Editing an antibody against a bacterial TUDOR domain protein

The target was the bacterial hypervirulence associated protein TUDOR domain-containing protein.

Target sequence: MTDYPHGTRVEWNWANGTGTGKVQRKFTERVTRTISGSEITRNADQDNPAYLIEQEDGDEVLKSASELRRASDSGS

Starting antibody Fv, numbered sequentially along each chain: VH: QVQLQESGAEVMKPGASVKISCKATGYTFTSYPIEWMKQRPGGGLEYIGEIIPLSGTSYYNEKFKGKATFTADTSSNTAYMQLSSLTSEDSAVYYCARYRQGLNYWGQGTTLTVSS VL: DIELTQSPATLSVTPGDSVSLSCRASQSIYSFLHWYQQKSHEPPRLLIKYASTLQSGIPSRFSGSGSGTDFTLSINSVETEDFGMYFCGQTNGSTITFGGGTKLEIK

Predicted starting complex, target first:
Amino acid sequence: MTDYPHGTRVEWNWANGTGTGKVQRKFTERVTRTISGSEITRNADQDNPAYLIEQEDGDEVLKSASELRRASDSGS
Amino acid sequence: QVQLQESGAEVMKPGASVKISCKATGYTFTSYPIEWMKQRPGGGLEYIGEIIPLSGTSYYNEKFKGKATFTADTSSNTAYMQLSSLTSEDSAVYYCARYRQGLNYWGQGTTLTVSS
Amino acid sequence: DIELTQSPATLSVTPGDSVSLSCRASQSIYSFLHWYQQKSHEPPRLLIKYASTLQSGIPSRFSGSGSGTDFTLSINSVETEDFGMYFCGQTNGSTITFGGGTKLEIK
Repeated sequence: MTDYPHGTRVEWNWANGTGTGKVQRKFTERVTRTISGSEITRNADQDNPAYLIEQEDGDEVLKSASELRRASDSGS
Repeated sequence: QVQLQESGAEVMKPGASVKISCKATGYTFTSYPIEWMKQRPGGGLEYIGEIIPLSGTSYYNEKFKGKATFTADTSSNTAYMQLSSLTSEDSAVYYCARYRQGLNYWGQGTTLTVSS
Repeated sequence: DIELTQSPATLSVTPGDSVSLSCRASQSIYSFLHWYQQKSHEPPRLLIKYASTLQSGIPSRFSGSGSGTDFTLSINSVETEDFGMYFCGQTNGSTITFGGGTKLEIK
């Protein structure tokens, strides 16, 4: 299980491309956040935590660890 | 400026209930959770939980389930915490705060005294 | 819950001294640790976020270090306004937890 410390650059699949951002907060229980006016929920636990991630534009996303991978500096 | 303004000090009898308010100004109230903390005499801080203002969805620290109940009123940008079945163990200062990269803005605190 | 243990409980110093305050986690919290200052009759104030990042508006004599389980807050040349309580708090999990605090007092 890969852990994502604060500031770790992570990426996820998004439409026809890749989203990227830096990890800001970890959750180990069901969590809901308002993201761009919509409520997003993840059923986090110790084995598959959820992370709040800040993108370069300052926007946040909420993703489970299973949806993430470490990003390279040059992108994938 | 981000500000969180809490309601004033309360003196209550055991067995009563109290409702503490936290009015947010200077940011979009519905964009961030409101976090709640308890600080007893002697200084220890405890996390009570949080509320998502847009929907009222709440997370509670297990220790406070049944004791604390969160609500929010988006028309007045105010979050509320109700404490029920008060005992002397509930005497404390209660804070609301906003989390963004740490608990970066705190209310001024509400002192609750429970005495017979 | 993740326990945070702060030491010492009280630290008595003279203005101008440099000091270090310790916070230890019961399990790895990576860098999800924040430091707060609380002066008498005031709410806590965020000093250091994510172990080592200075919060905007905080004097540069404050610094933080550490990761995993062992964390340190350092104050270089303590000033009279620095006396008060210092707490660490962690966000490596859904329940936030705090250390018991270190009181920084004048000798």

All structures and binding outcomes here were computed, not measured.

Mutant 1 put isoleucine in place of light-chain Tyr50 and histidine in place of light-chain Gly93. The tyrosine had rested against target His6 and Gln24, hydrogen-bonding to the latter, and the glycine had bonded backbone to backbone with target Lys26. What these edits did to predicted binding was weaken it greatly, so the starting design remained the current lead. No reliable pose emerged. Losing the flat ring or crowding the glycine's site could have been responsible.

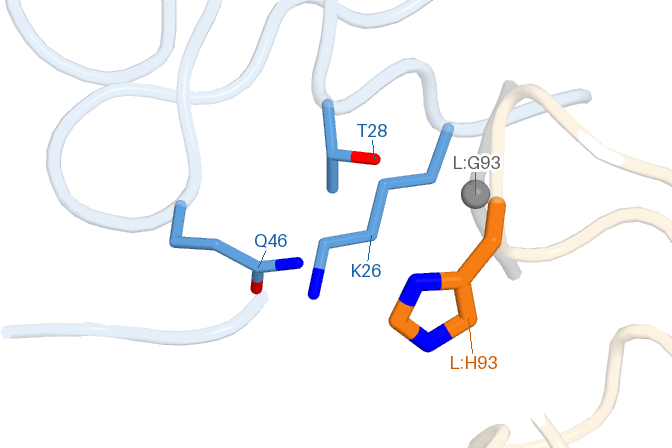
Histidine in place of light-chain Gly93, overlaid on the earlier pose near target Lys26 and Thr28, with the old side chain gray, the new orange and target residues blue. These views use one predicted model apiece and draw its polar contacts as dashes; a bond that most other predictions lack is treated as absent in the text.

Mutant 2 put asparagine in place of light-chain Ser94, which had hydrogen-bonded to target Thr28 and Glu29. The prediction was that this edit strengthened binding greatly, and it became the current lead. Asparagine bonded to the backbone of target Thr28, Glu29 and Arg30 and lay against Phe27 and Glu29. Its amide, which can donate and accept hydrogen bonds, probably suited this loop's exposed backbone. The heavy chain also gained hydrogen bonds, though its Glu35 lost a salt bridge to target Arg25.

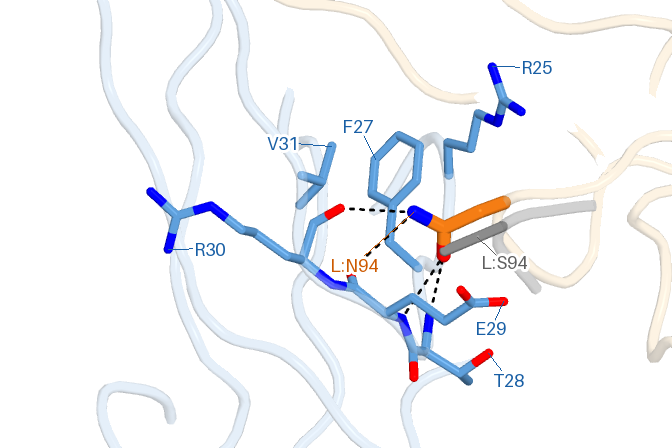
Asparagine in place of light-chain Ser94, with target Phe27 through Arg30.

Mutant 3 put valine in place of light-chain Thr91, which had leaned on target Arg25. Under this edit, modelled binding was far worse, and I kept the current lead. The complex could not be placed with confidence. Valine has threonine's shape without its hydroxyl, so polarity may have mattered, but the contacts did not explain such a large loss.

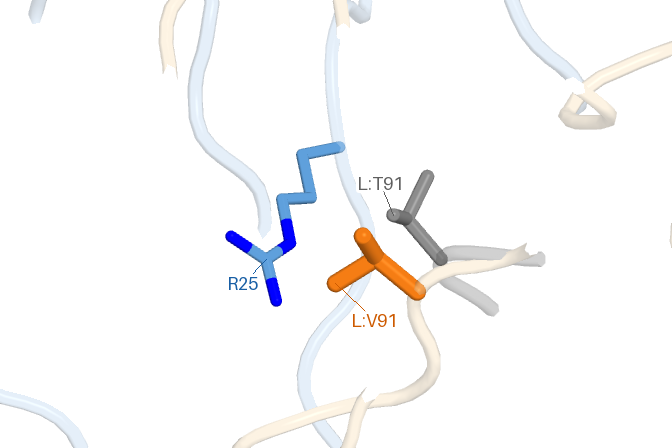
Valine in place of light-chain Thr91, overlaid on the earlier pose beside target Arg25.

Mutant 4 put aspartate in place of heavy-chain Pro33, which had touched target Arg33, and tyrosine in place of heavy-chain Ser55, which had hydrogen-bonded to target Glu39. What the pair did to computed binding was weaken it sharply, and neither was kept. Again there was no trustworthy pose. Removing proline may have loosened its loop, or tyrosine may have been too bulky.

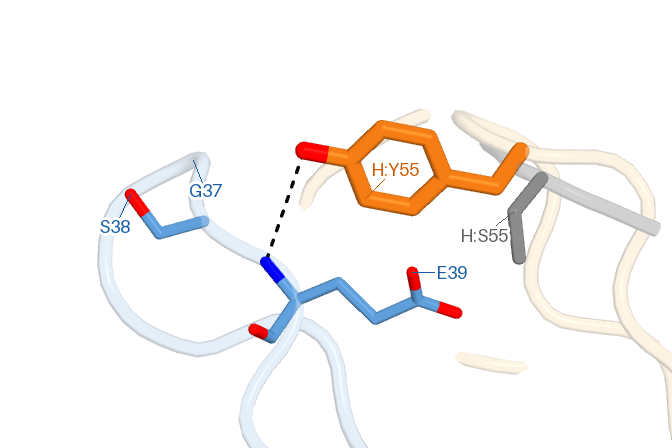
Tyrosine in place of heavy-chain Ser55, with target Gly37, Ser38 and Glu39.

Mutant 5 put valine in place of heavy-chain Ile52, which had sat against target Thr32, and arginine in place of heavy-chain Gln101, which had hydrogen-bonded to target Glu54. The expectation was that these edits strengthened binding, and both entered the current lead. Valine still touched Thr32, while arginine made a salt bridge with Glu54. Charge pairing was a plausible reason, although neither edit was tested alone.

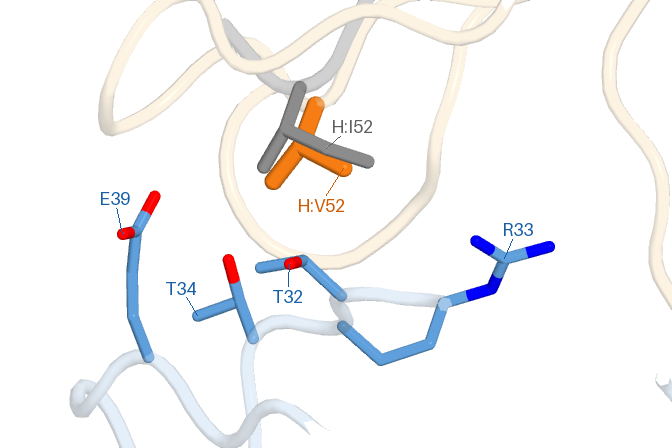
Valine in place of heavy-chain Ile52, with target Thr32, Arg33, Thr34 and Glu39.

Mutant 6 put glutamate in place of light-chain Gly93, the backbone partner of target Lys26. Under this edit, predicted binding was essentially unaffected, and the current lead stood. Glutamate only grazed target Lys26 and Thr28, and light-chain Asn94 lost a backbone bond to target Arg25. New contacts elsewhere, including a salt bridge from heavy-chain Glu50 to that arginine, may have compensated.

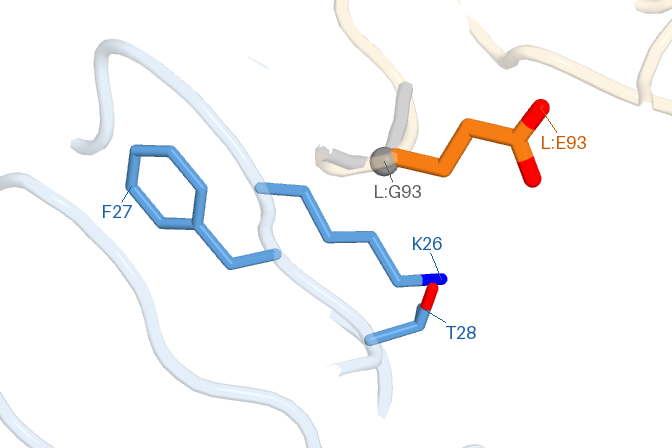
Glutamate in place of light-chain Gly93, with target Lys26, Phe27 and Thr28.

Mutant 7 put arginine in place of heavy-chain Ser31, which had brushed target Thr34, and isoleucine in place of heavy-chain Thr57, which had rested on target Thr32. What they did to modelled binding was leave it about as it was, so neither was adopted. Isoleucine kept the Thr32 contact, and arginine formed a salt bridge with target Asp59. An exposed bridge competes with water, which might be why no gain appeared.

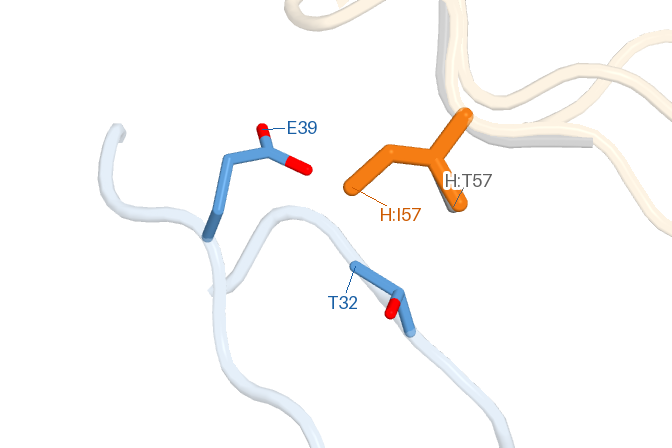
Isoleucine in place of heavy-chain Thr57, with target Thr32 and Glu39.

Mutant 8 put threonine in place of light-chain Tyr50, whose partners had been target His6 and Gln24. The prediction was that this edit weakened binding, and the tyrosine stayed. Threonine touched and hydrogen-bonded to His6 but lost Gln24. It was probably too short to cover the surface that the ring had spanned.

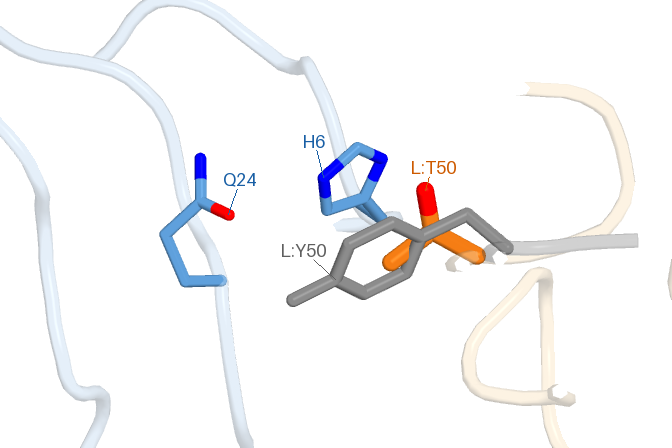
Threonine in place of light-chain Tyr50, with target His6 and Gln24.

Mutant 9 put tyrosine in place of heavy-chain Arg100, which had made a salt bridge with target Glu54 and a hydrogen bond to the target's Gly58 backbone. Under this edit, computed binding was about the same, and the current lead held. Tyrosine kept only a hydrogen bond to Glu54. Perhaps that sufficed because heavy-chain Arg101 still supplied a positive charge nearby.

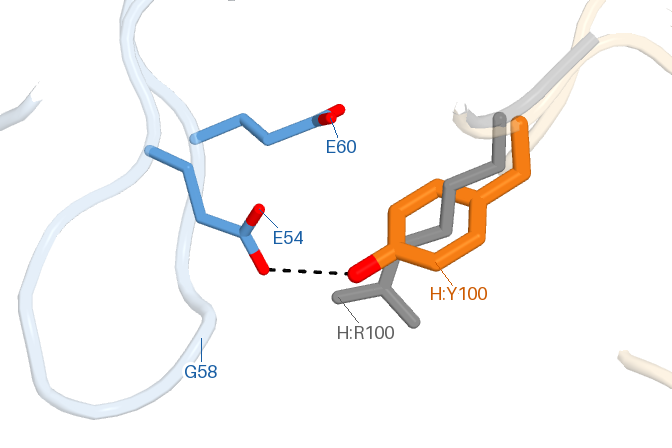
Tyrosine in place of heavy-chain Arg100, with target Glu54, Gly58 and Glu60.

Mutant 10 put glutamine in place of heavy-chain Ser55, a hydrogen-bond partner of target Glu39, and tryptophan in place of light-chain Phe32, which had covered target Pro5, His6 and Val23 through Lys26. What these edits did to predicted binding was strengthen it, giving a new current lead. Glutamine lay against Glu39 and bonded to it through its own backbone. Tryptophan kept the patch except Pro5 and hydrogen-bonded to target Asp3, as light-chain Tyr30 lost its bond there. Light-chain Asn92 gained target Lys26, and heavy-chain Leu54 gained target Ser38. A broad ring with a hydrogen-bond donor plausibly suited this patch, but the edits shared the credit.

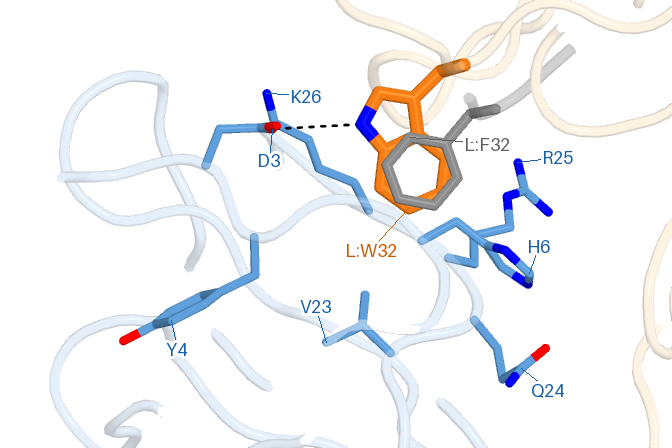
Tryptophan in place of light-chain Phe32, with target Asp3, His6 and Val23 through Lys26.

Mutant 11 put serine in place of heavy-chain Gln55, beside target Glu39, and threonine in place of light-chain Asn94, which had engaged target Arg25 and Phe27 through Arg30. The expectation was that the pair weakened binding, and both were dropped. Serine still bonded to Glu39, but threonine reached only target Thr28 and Glu29, much as the original Ser94 had. Heavy-chain contacts with target Thr34 and Ser38 also disappeared. I suspected threonine's shorter reach, though the serine could have contributed.

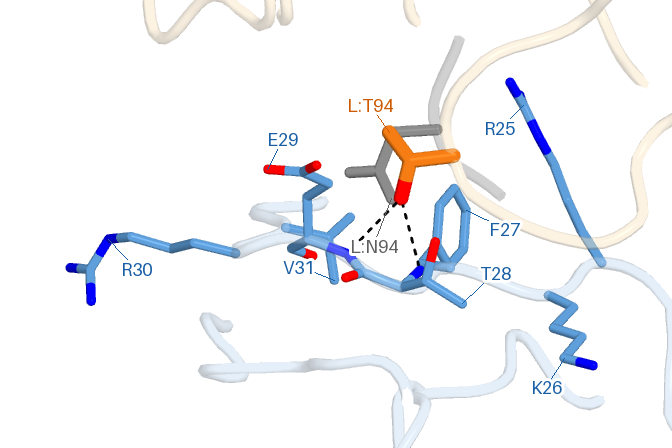
Threonine in place of light-chain Asn94, with target Arg25 through Val31.

Mutant 12 put asparagine in place of heavy-chain Thr57, which had touched target Thr32 and bonded to Glu39, and aspartate in place of light-chain Asn92, which had bonded to target Lys26. Under these edits, modelled binding was little changed, and the current lead remained. Asparagine preserved both contacts, and aspartate formed a salt bridge with Lys26. Losing bridges elsewhere, to target Arg25 and Glu60, may have offset that gain.

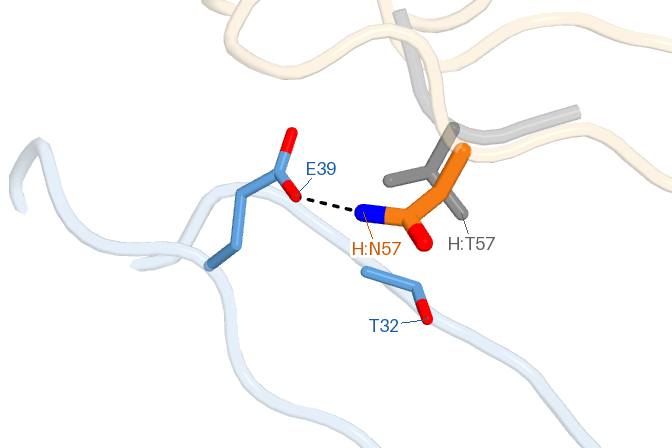
Asparagine in place of heavy-chain Thr57, with target Thr32 and Glu39.

Mutant 13 put phenylalanine in place of both heavy-chain Tyr59 and light-chain Tyr50. The first had touched and bonded to target Glu29, while the second had touched target His6 and bonded to the Gln24 backbone. What this did to computed binding was leave it roughly as it was, and both tyrosines stayed. The hydrogen bonds vanished, but the rings still met Glu29 and His6, suggesting that they mattered more than the hydroxyls.

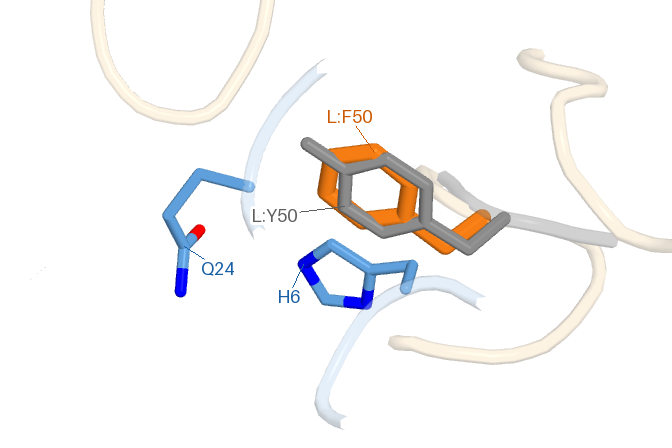
Phenylalanine in place of light-chain Tyr50, with target His6 and Gln24.

Mutant 14 put arginine in place of heavy-chain Gly56, which had skimmed target Glu39, and histidine in place of light-chain Trp32, which had spanned target Asp3, His6 and Val23 through Lys26. The prediction was that these edits weakened binding severely, and the current lead stood. Arginine found no stable partner, histidine retained only His6, and light-chain Asn92 lost Lys26. The smaller, more polar ring probably left the patch uncovered, although replacing glycine could also have strained its loop.

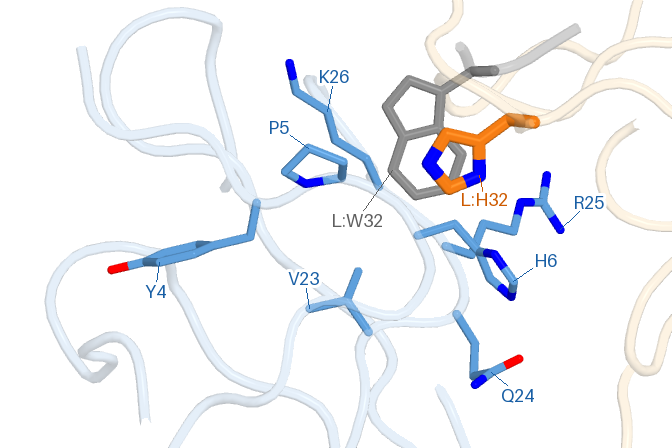
Histidine in place of light-chain Trp32, with target His6 and Val23 through Lys26.

Mutant 15 again put tyrosine in place of heavy-chain Arg100, which in the current lead paired with target Glu54 and Glu60 and bonded to the Gly58 backbone. Under this edit, predicted binding was about the same, and arginine stayed. Tyrosine bonded only to Glu54, again suggesting that this charge was dispensable alongside heavy-chain Arg101.

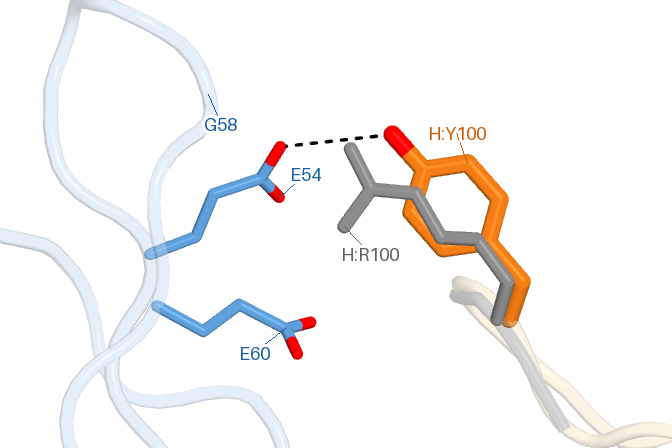
Tyrosine in place of heavy-chain Arg100, with target Glu54, Gly58 and Glu60.

The best design was mutant 10, predicted to bind far better than the start, with a confidently modelled interface. It carried heavy-chain Val52, Gln55 and Arg101 and light-chain Trp32 and Asn94.

Final sequence: VH: QVQLQESGAEVMKPGASVKISCKATGYTFTSYPIEWMKQRPGGGLEYIGEIVPLQGTSYYNEKFKGKATFTADTSSNTAYMQLSSLTSEDSAVYYCARYRRGLNYWGQGTTLTVSS VL: DIELTQSPATLSVTPGDSVSLSCRASQSIYSWLHWYQQKSHEPPRLLIKYASTLQSGIPSRFSGSGSGTDFTLSINSVETEDFGMYFCGQTNGNTITFGGGTKLEIK

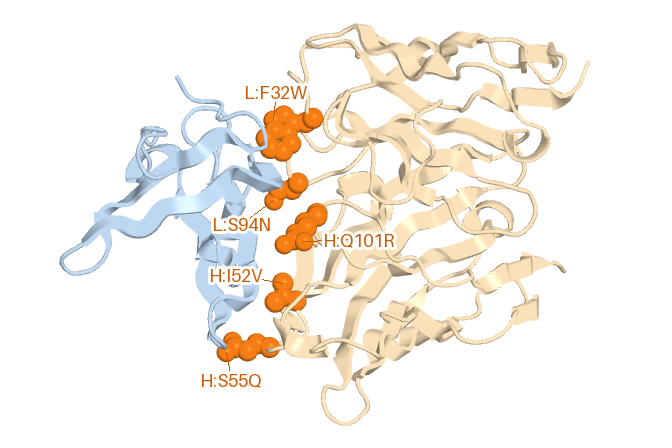
The final complex, with the target pale blue, the antibody pale orange and side chains that differ from the start as orange spheres.

So what did this target want? The predictions most clearly favored asparagine at light-chain 94, bonding to the target backbone from Thr28 to Arg30. They favored a large aromatic at light-chain 32, over target His6 and Val23 through Lys26, and a ring at light-chain 50, with or without its hydroxyl. Heavy-chain Arg101 facing target Glu54 and Gln55 beside target Glu39 were favored too, each only as part of a paired edit. Heavy-chain 57 and 100 tolerated substitutions, and added salt bridges did not reliably help.

The predictions argued against threonine at light-chain 50 and valine in place of light-chain Thr91. With less certainty, since these came in pairs, they disfavored histidine at light-chain 32 or 93, isoleucine at light-chain 50, threonine at light-chain 94, and heavy-chain Asp33, Tyr55 or Arg56.